Q: The target is a histidine kinase from Lysobacter, possibly just one domain of it, and the binder is an antibody Fv. Where do they meet?

Target sequence: MSVPLDDATERQWRHGLRNELNVITMAVSTALAMLDHGAEPERIREHLKRAEAGCKRCRTMVMDPRDAAEHP

Starting Fv: VH: QVQLVQSGAEVKKPGSSVKVSCKASGGTFSYGSTNWVRQAPGQGLEWMGGIHPILGIINYAQKFQGRVTITADKSTSTAYMELSSLRSEDTAVYYCARPELSDGDYPYLPQVWGQGTTVTVSS VL: QSVLTQPPSASGTPGQRVTISCSGSSSNIGVDFVNWYQQLPGTAPKLLIYDSKYRPSGVPDRFSGSKSGTSASLAISGLQSEDEADYYCAAMDNSNYYGVFGGGIKLTVL

Predicted complex (target, then binder):
């Protein structure tokens, strides 16, 4: 069980997490649009790798919320 | 061909607001964010904010947080940027810009730019 | 103040290769794509390079982009007089999820 965040730190953590989710959502949406329009597979892969990297950063932020909130 | 057509030039007094429109034609308005970028005379490009009309993602640069409101109307394929509490240093050309699905690629940052809207703030 | 740093100017002579740099951080160039824009006097910016290294249709292959670490480069080979313009790098900044620009670099062709 992690140590509870104070209000300001929790808001910073939520802000950072929301930003990473926006990165993931945009990358996935871009990859889907490219797939629908017949883009080269390597270009689609690049955007999916960007989404994957965002997911990994989200995982890190969930595992260490205090550090993520202080260093977004 | 995707075209972005912006509203005409404006002359404003300090303390007032301006609302600039950006109508997209010939493309898919829903597949990307409309970004707003300004350029003061003799200065560089400055990103102000953006809106993705389908995903509902709206972001503002910290400098403009609280003074800028960006909206979009999907039914008319038009985005709007409103800047309030105008000052003389807000005198600039305001551009809208969007990514585009041409060539099978979909750039993350803007590919197509509007013609620019000159906003002059003077007393 | 620009978040991405570019030198204020560069120059070259016709036929030469010029490299224009752009320095950022781990929150932008280090983790995301970079675009390059050309701006001729009195006109809107024009996309030269998107997603760090790709050229849109109509941009000559003498323009190329790359990035390494937290820095990006635009190379122009076979320099021509019409390449005299301002050049901007841009990236998304993931810590605040907004776009950032370099300060621009004026390229002079001598």
């Amino acid at each position: 069980m992690s140590v509870p965040l104070d209000d300001a730190t929790e808001r910073q953590w939520r802000h950072g997490l929301r930003n990473e989710l926006n990165v993931i959502t945009m990358a996935v949406s871009t990859a889907l649009a490219m797939l629908d329009h017949g883009a080269e597979p390597e270009r689609i892969r690049e955007h999916l790798k960007r989404a994957e990297a965002g997911c990994k950063r989200c995982r890190t932020m969930v595992m260490d919320p205090r550090d993520a909130a202080e260093h977004p | 061909q995707v075209q972005l057509v912006q509203s005409g030039a404006e002359v404003k007094k300090p303390g007032s607001s301006v609302k600039v429109s950006c109508k997209a034609s010939g493309g898919t308005f829903s597949y990307g964010s409309t970004n707003w970028v300004r350029q003061a005379p003799g200065q560089g490009l400055e990103w102000m904010g953006g809106i993705h009309p389908i995903l509902g993602i709206i972001n503002y640069a910290q400098k403009f947080q609280g003074r800028v409101t960006i909206t979009a109307d999907k039914s008319t394929s038009t985005a709007y940027m409103e800047l309030s509490s105008l000052r003389s240093e807000d005198t600039a050309v305001y551009y809208c810009a969007r990514p585009e699905l041409s060539d099978g690629d979909y750039p993350y940052l803007p590919q197509v730019w509007g013609q620019g809207t000159t906003v002059t703030v003077s007393s | 103040q620009s978040v991405l740093t570019q030198p204020p100017s560069a120059s070259g002579t016709p036929g030469q290769r010029v490299t224009i740099s752009c320095s950022g951080s781990s929150s932008n160039i280090g983790v995301d794509f970079v675009n390059w824009y050309q701006q001729l006097p009195g006109t809107a910016p024009k996309l030269l390079i998107y997603d760090s290294k790709y050229r849109p249709s109509g941009v000559p292959d003498r323009f190329s982009g790359s990035k390494s670490g937290t820095s990006a480069s635009l190379a122009i080979s076979g320099l021509q007089s019409e390449d005299e313009a301002d050049y901007y790098c841009a990236a998304m900044d993931n810590s605040n999820y907004y776009g950032v620009f370099g300060g621009g670099i004026k390229l002079t062709v001598l």

A: The modelled site is mostly helical. It includes a largely uncharged stretch, from target Asn19 through Met26 to His37, and a charged patch around target Arg43, Glu46 and Arg50. Numbering runs sequentially along each chain and follows no antibody scheme. Every structure, gain, loss and neutral effect here is a computational estimate, not a measurement.

Q: With the starting Fv as the reference, what does heavy Y108G do?

A: Heavy Tyr108, in CDR-H3, lies against target Met26, His47 and Arg50, hydrogen-bonding to the arginine. Glycine is predicted to be tolerated, and the reference stays. It makes no lasting contact, and light Asp51 loses its salt bridge to target Arg43 while light Tyr50 gains a hydrogen bond there. That rearrangement may partly compensate.

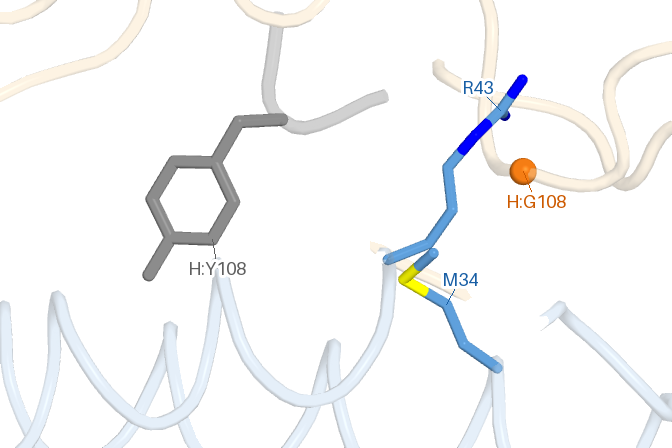
Heavy Y108G near target Met34 and Arg43 (blue), with the old side chain (gray) laid onto the pose of the new residue (orange). Each close-up shows one of several predicted models, with close polar atoms joined by dashes; a bond that most other predictions lack is treated as absent in the text.

Q: What about heavy D105Y?

A: Heavy Asp105, also in CDR-H3, forms a salt bridge with target Arg43. The calculation disfavors tyrosine. The mutant cannot be placed reliably on the target, so the cause could be lost charge, added bulk or both.

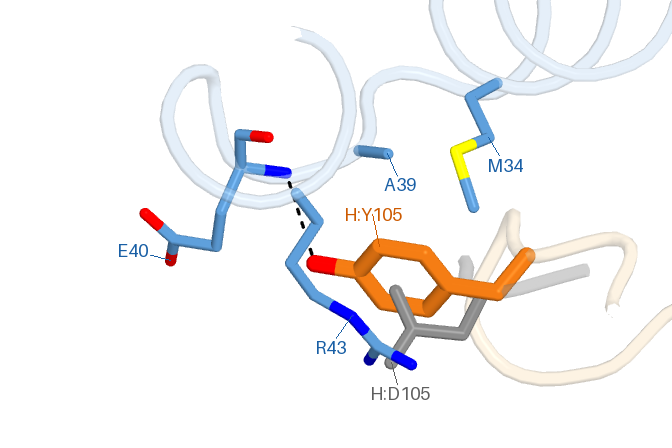
Heavy D105Y with target Met34, Ala39, Glu40 and Arg43.

Q: And proline at that position, heavy D105P?

A: This removes the same bridge to target Arg43. It is predicted to be tolerated, though it is not carried forward. Proline has no stable partner, and light Phe33 and Tyr54 lose packing against target Arg50 and Glu46, respectively. The bridge seems dispensable, making bulk the likelier problem with tyrosine.

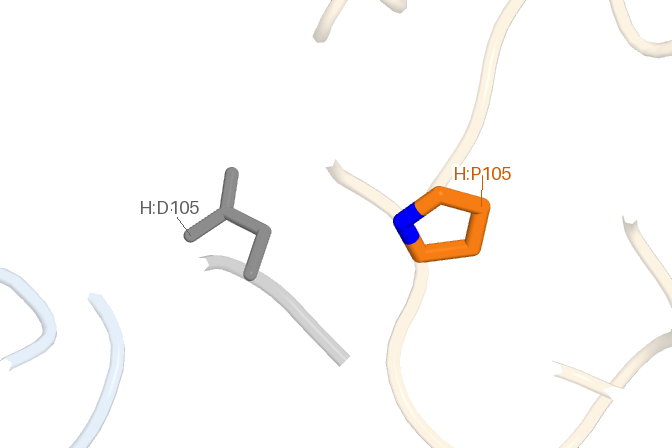
Heavy D105P, with the old binder laid onto the new pose and no target residue near enough to draw.

Q: How does heavy G104Y fare?

A: Heavy Gly104 in CDR-H3 only grazes target Met34, His37 and Ala39. Tyrosine is predicted to be damaging. No dependable pose emerges, but the loop may need glycine's flexibility or lack room for a ring.

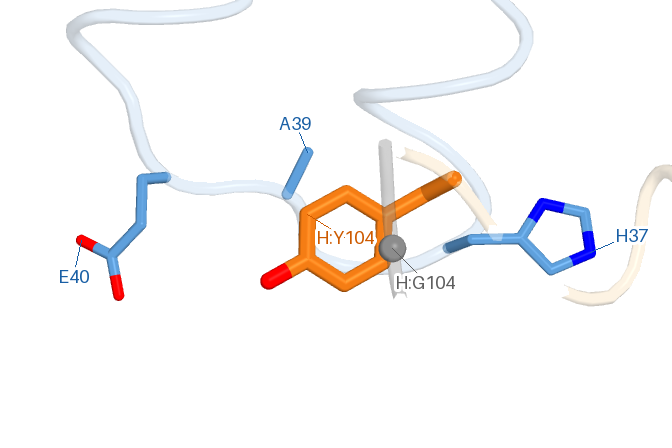
Heavy G104Y with target His37, Ala39 and Glu40.

Q: What happens with light Y54L?

A: Light Tyr54, in CDR-L2, rests against target Arg43 and Glu46 and hydrogen-bonds to the glutamate. This substitution is disfavored by the calculation. Its new contacts are uncertain, but a leucine side chain cannot hydrogen-bond and probably suits these charged neighbors less well.

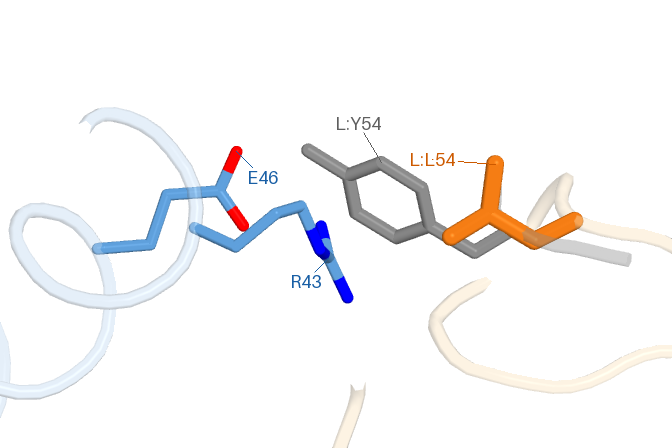
Light Y54L with target Arg43 and Glu46.

Q: What does heavy L55D do?

A: Heavy Leu55 in CDR-H2 covers target Thr25 and Met26. Aspartate is predicted to be severely damaging, and the complex has no convincing arrangement. A carboxylate on this uncharged surface would probably shed water without gaining a charged partner.

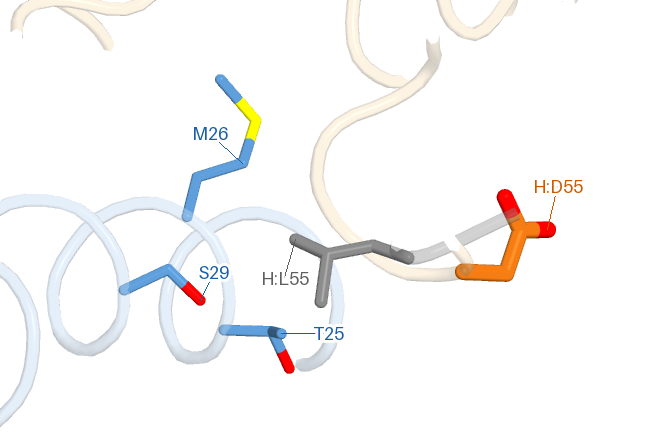
Heavy L55D with target Thr25, Met26 and Ser29.

Q: And heavy D105W?

A: Tryptophan replaces the aspartate paired with target Arg43. The calculation disfavors it and leaves the pose unresolved. With tyrosine also disfavored and proline tolerated, large aromatic groups appear to fit poorly here.

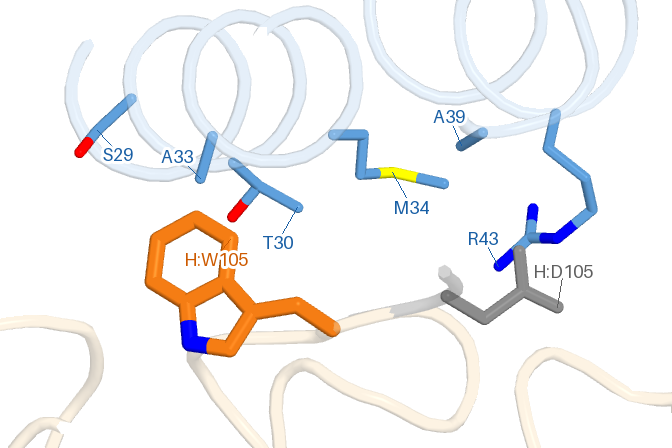
Heavy D105W laid onto the earlier pose, with target residues including Met34, Ala39 and Arg43.

Q: What about heavy P107G?

A: Heavy Pro107 in CDR-H3 has no persistent contact with the target. Glycine is predicted to be strongly advantageous, and this mutant becomes the reference. Heavy Gly107 just brushes target Thr30 and His47, while heavy Tyr106 loses its packing against Thr30. These contacts do not explain so large a gain; removing proline's backbone constraint may let the loop settle more comfortably.

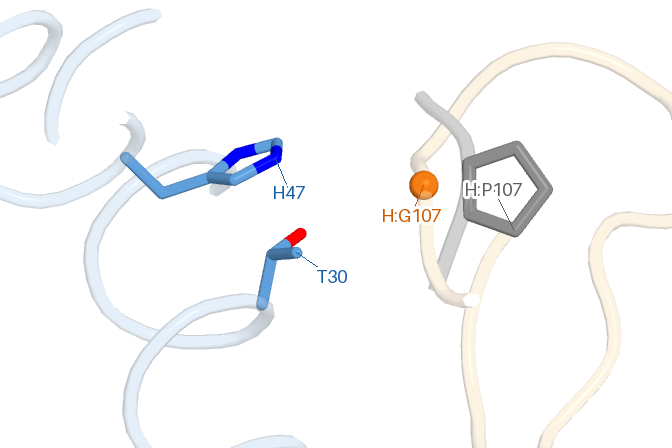
Heavy P107G with target Thr30 and His47.

Q: How does light Y54L behave in this reference?

A: Light Tyr54 still leans on target Arg43 and hydrogen-bonds to Glu46. Here leucine is strongly disfavored by the calculation, again without a trustworthy pose. A penalty in both backgrounds suggests that the ring, its hydroxyl or both matter.

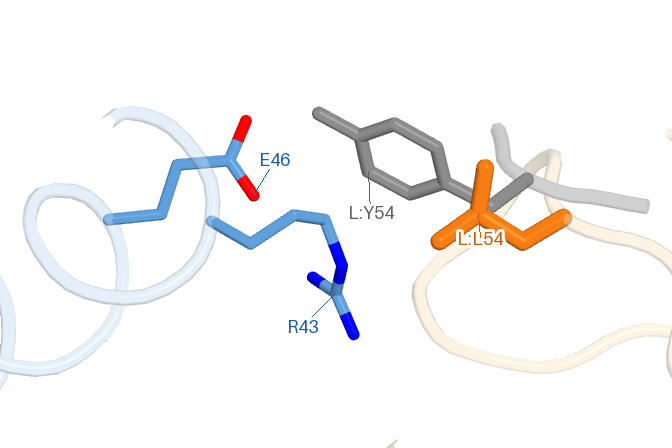
Light Y54L beside target Arg43 and Glu46.

Q: What happens with heavy Y108F?

A: Heavy Tyr108 now sits against target His47 and Arg50. Removing its hydroxyl is predicted to be damaging. Phenylalanine contacts target Met26, Ala27 and Arg50, and heavy Tyr106 gains a hydrogen bond to target His37. However, light Asp51 and Asn94 lose packing against target Arg43 and Val23, respectively. Since glycine is tolerated in the starting Fv, the cost may come from a repositioned ring or the altered loop more than from any need for the hydroxyl.

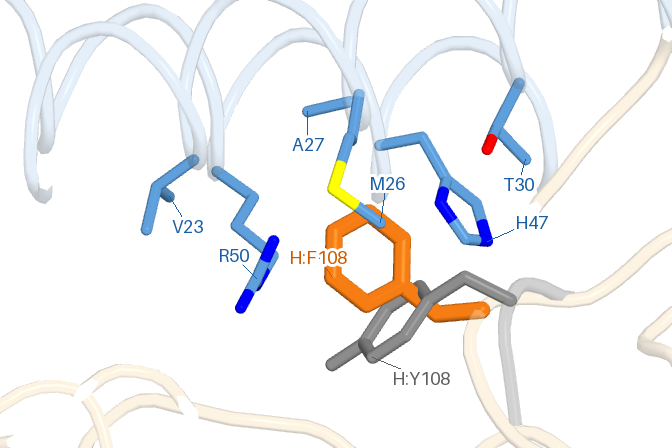
Heavy Y108F with target residues including Met26, Ala27, His47 and Arg50.

Q: And heavy L55R?

A: In this reference, heavy Leu55 touches target Thr25. The calculation strongly disfavors arginine and settles on no clear pose. Both charges fare badly here, which suggests a preference for a nonpolar side chain.

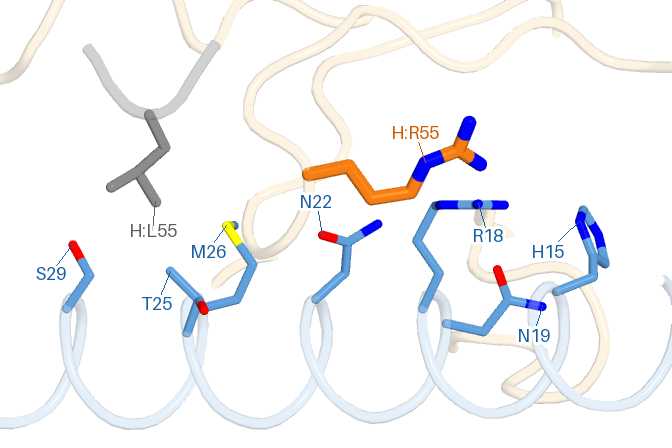
Heavy L55R laid onto the earlier pose, with target residues including Asn22, Thr25, Met26 and Ser29.

Q: What does light D32V do?

A: Light Asp32, in CDR-L1, makes a salt bridge with target Arg50. Valine is predicted to be highly damaging. The mutant's placement is uncertain, but depriving the arginine of its acidic partner is a plausible cause.

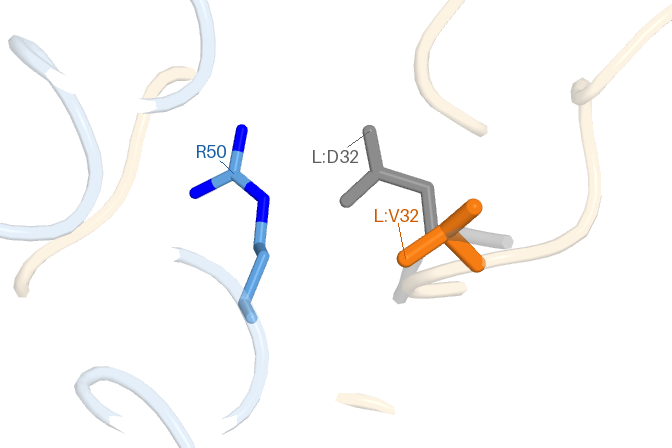
Light D32V laid onto the earlier pose, with target Arg50.

Q: How about heavy L101P?

A: Heavy Leu101 in CDR-H3 makes only glancing contact with target Ala33 and His37. Proline is predicted to be tolerated, leaving the reference unchanged. It holds no steady contact itself, while heavy Tyr31 gains a hydrogen bond to target Asp36. The leucine probably contributes little.

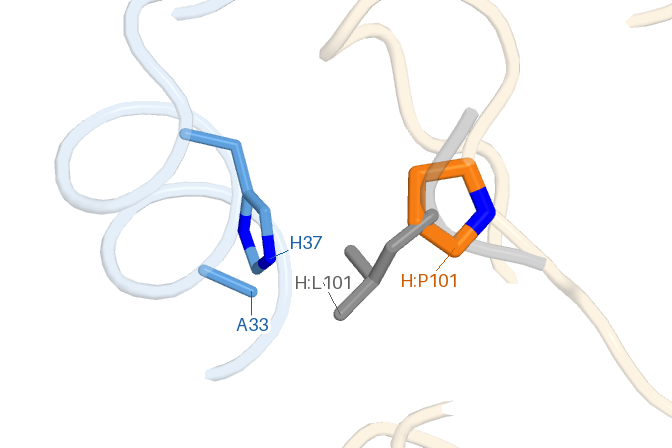
Heavy L101P with target Ala33 and His37.

Q: What follows from light D51Y?

A: Light Asp51 in CDR-L2 forms a salt bridge with target Arg43 and a hydrogen bond with His47. Tyrosine is heavily disfavored by the calculation, with no reliable geometry to inspect. The tolerated heavy Y108G mutant also loses this bridge, so crowding by the ring may matter alongside the missing charge.

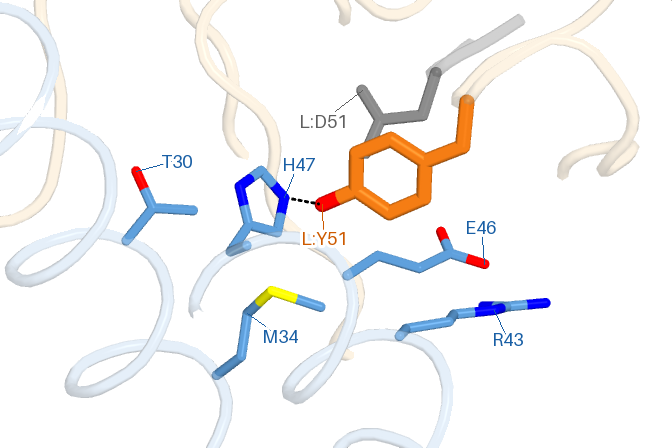
Light D51Y with target residues including Arg43, Glu46 and His47.

Q: And heavy Y106I?

A: Heavy Tyr106 in CDR-H3 lies over target Ala33, Met34 and His37, and its backbone hydrogen-bonds to target Arg43. The substitution is predicted to be neutral and is not kept. Isoleucine retains all but the Met34 contact. Elsewhere, heavy Tyr31, heavy Tyr108 and light Tyr50 gain contacts with target Asp36, Met26 and Arg43, respectively. Another hydrophobic side chain apparently serves, and the backbone bond needs no ring.

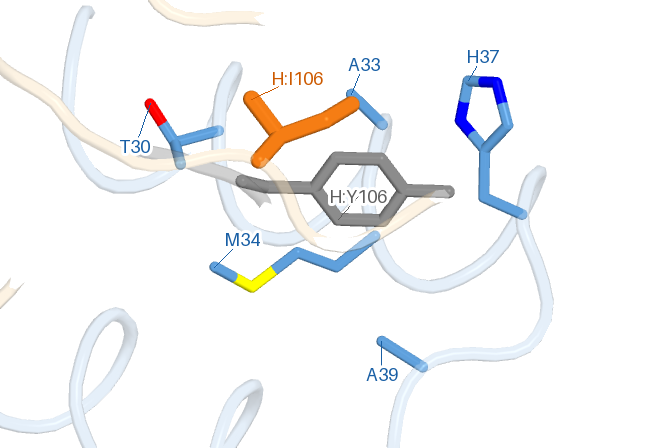
Heavy Y106I with target residues including Ala33, Met34 and His37.

Q: What does light N94A do?

A: Light Asn94, in CDR-L3, rests on target Val23. Alanine is favored by the calculation and joins heavy P107G in the reference. It only skims target Asn19, Glu20, Val23, Arg50 and Arg57. Heavy Leu55, Tyr106 and Tyr108 gain packing against target Ser29, Thr30 and Met26, respectively, although Tyr108 leaves target Arg50 and light Asp51 loses its bond to target His47. The smaller residue may let the Fv sit better on the uncharged stretch.

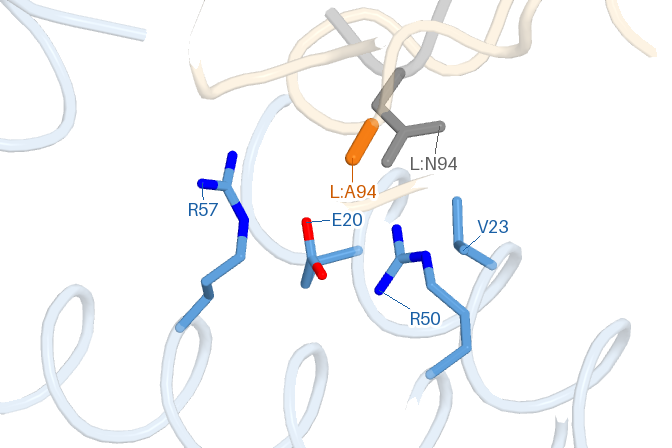
Light N94A with target Glu20, Val23, Arg50 and Arg57.

Q: What about heavy Y31F?

A: Heavy Tyr31 in CDR-H1 contacts target Ala33 and His37. Phenylalanine is predicted to be very damaging. It keeps only Ala33. Heavy Leu55 loses target Ser29, heavy Tyr108 trades target Met26 and Ala27 for Arg50, and light Asp51 regains its bond to target His47. The hydroxyl may help position the ring and, through it, the heavy chain.

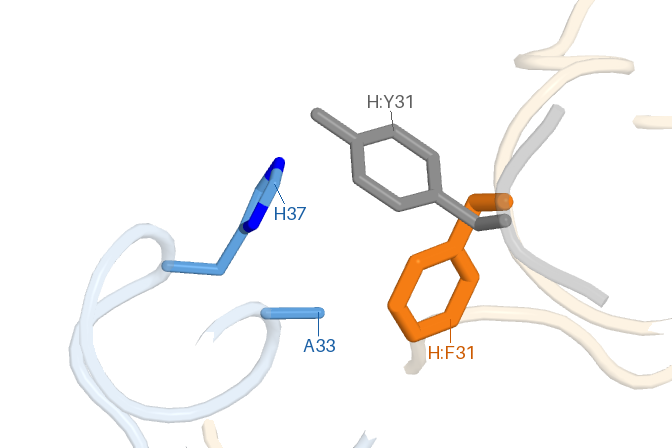
Heavy Y31F with target Ala33 and His37.

Q: How does light D32Q fare?

A: Light Asp32 lies against target Arg50 and forms a salt bridge with it. The calculation strongly disfavors glutamine. It still hydrogen-bonds to Arg50, and light Lys53 gains a salt bridge to target Glu46, but the heavy chain loses contacts at target Met26, Ala27 and Ser29. Together with valine, this suggests that the negative charge itself matters.

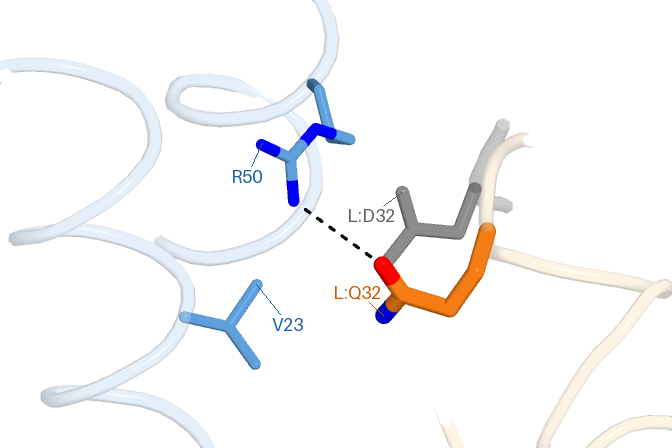
Light D32Q with target Val23 and Arg50.

Q: Which design comes out best overall?

A: The Fv carrying heavy P107G and light N94A. It is strongly favored over the start, though confidence in its predicted interface is only moderate.

Its sequence: VH: QVQLVQSGAEVKKPGSSVKVSCKASGGTFSYGSTNWVRQAPGQGLEWMGGIHPILGIINYAQKFQGRVTITADKSTSTAYMELSSLRSEDTAVYYCARPELSDGDYGYLPQVWGQGTTVTVSS VL: QSVLTQPPSASGTPGQRVTISCSGSSSNIGVDFVNWYQQLPGTAPKLLIYDSKYRPSGVPDRFSGSKSGTSASLAISGLQSEDEADYYCAAMDASNYYGVFGGGIKLTVL

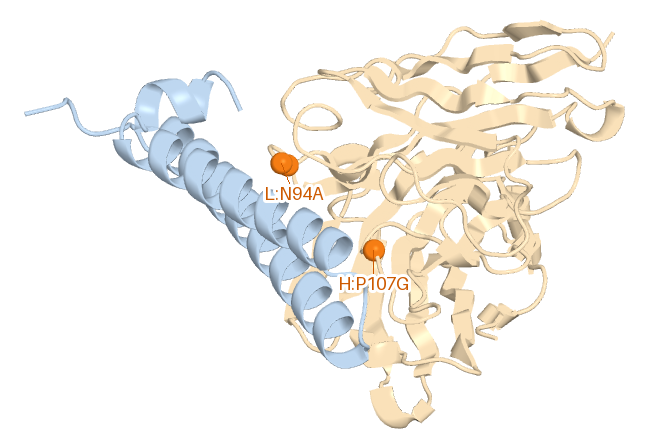
The whole final complex, with the target pale blue, the binder pale orange and the side chains that differ from the start as orange spheres.

Q: What does this target want from a binder?

A: At the charged patch, the predictions favor light Asp32 facing target Arg50, light Asp51 facing Arg43, and light Tyr54 reaching Glu46. Along the uncharged stretch, they favor nonpolar heavy Leu55 by target Thr25, and heavy Tyr31, hydroxyl included, by target Ala33 and His37. Heavy His52 and Ile57 and light Ser95 and Tyr97 also contact that stretch, but no substitution tests them.

Small residues are favored at heavy 107 and light 94, glycine and alanine respectively, apparently because they help other residues settle. Heavy 106 accepts tyrosine or isoleucine. The predictions argue against charge at heavy 55, neutral replacements at light 32, leucine at light 54, phenylalanine at heavy 31 or 108, and large aromatic side chains at heavy 104, heavy 105 or light 51.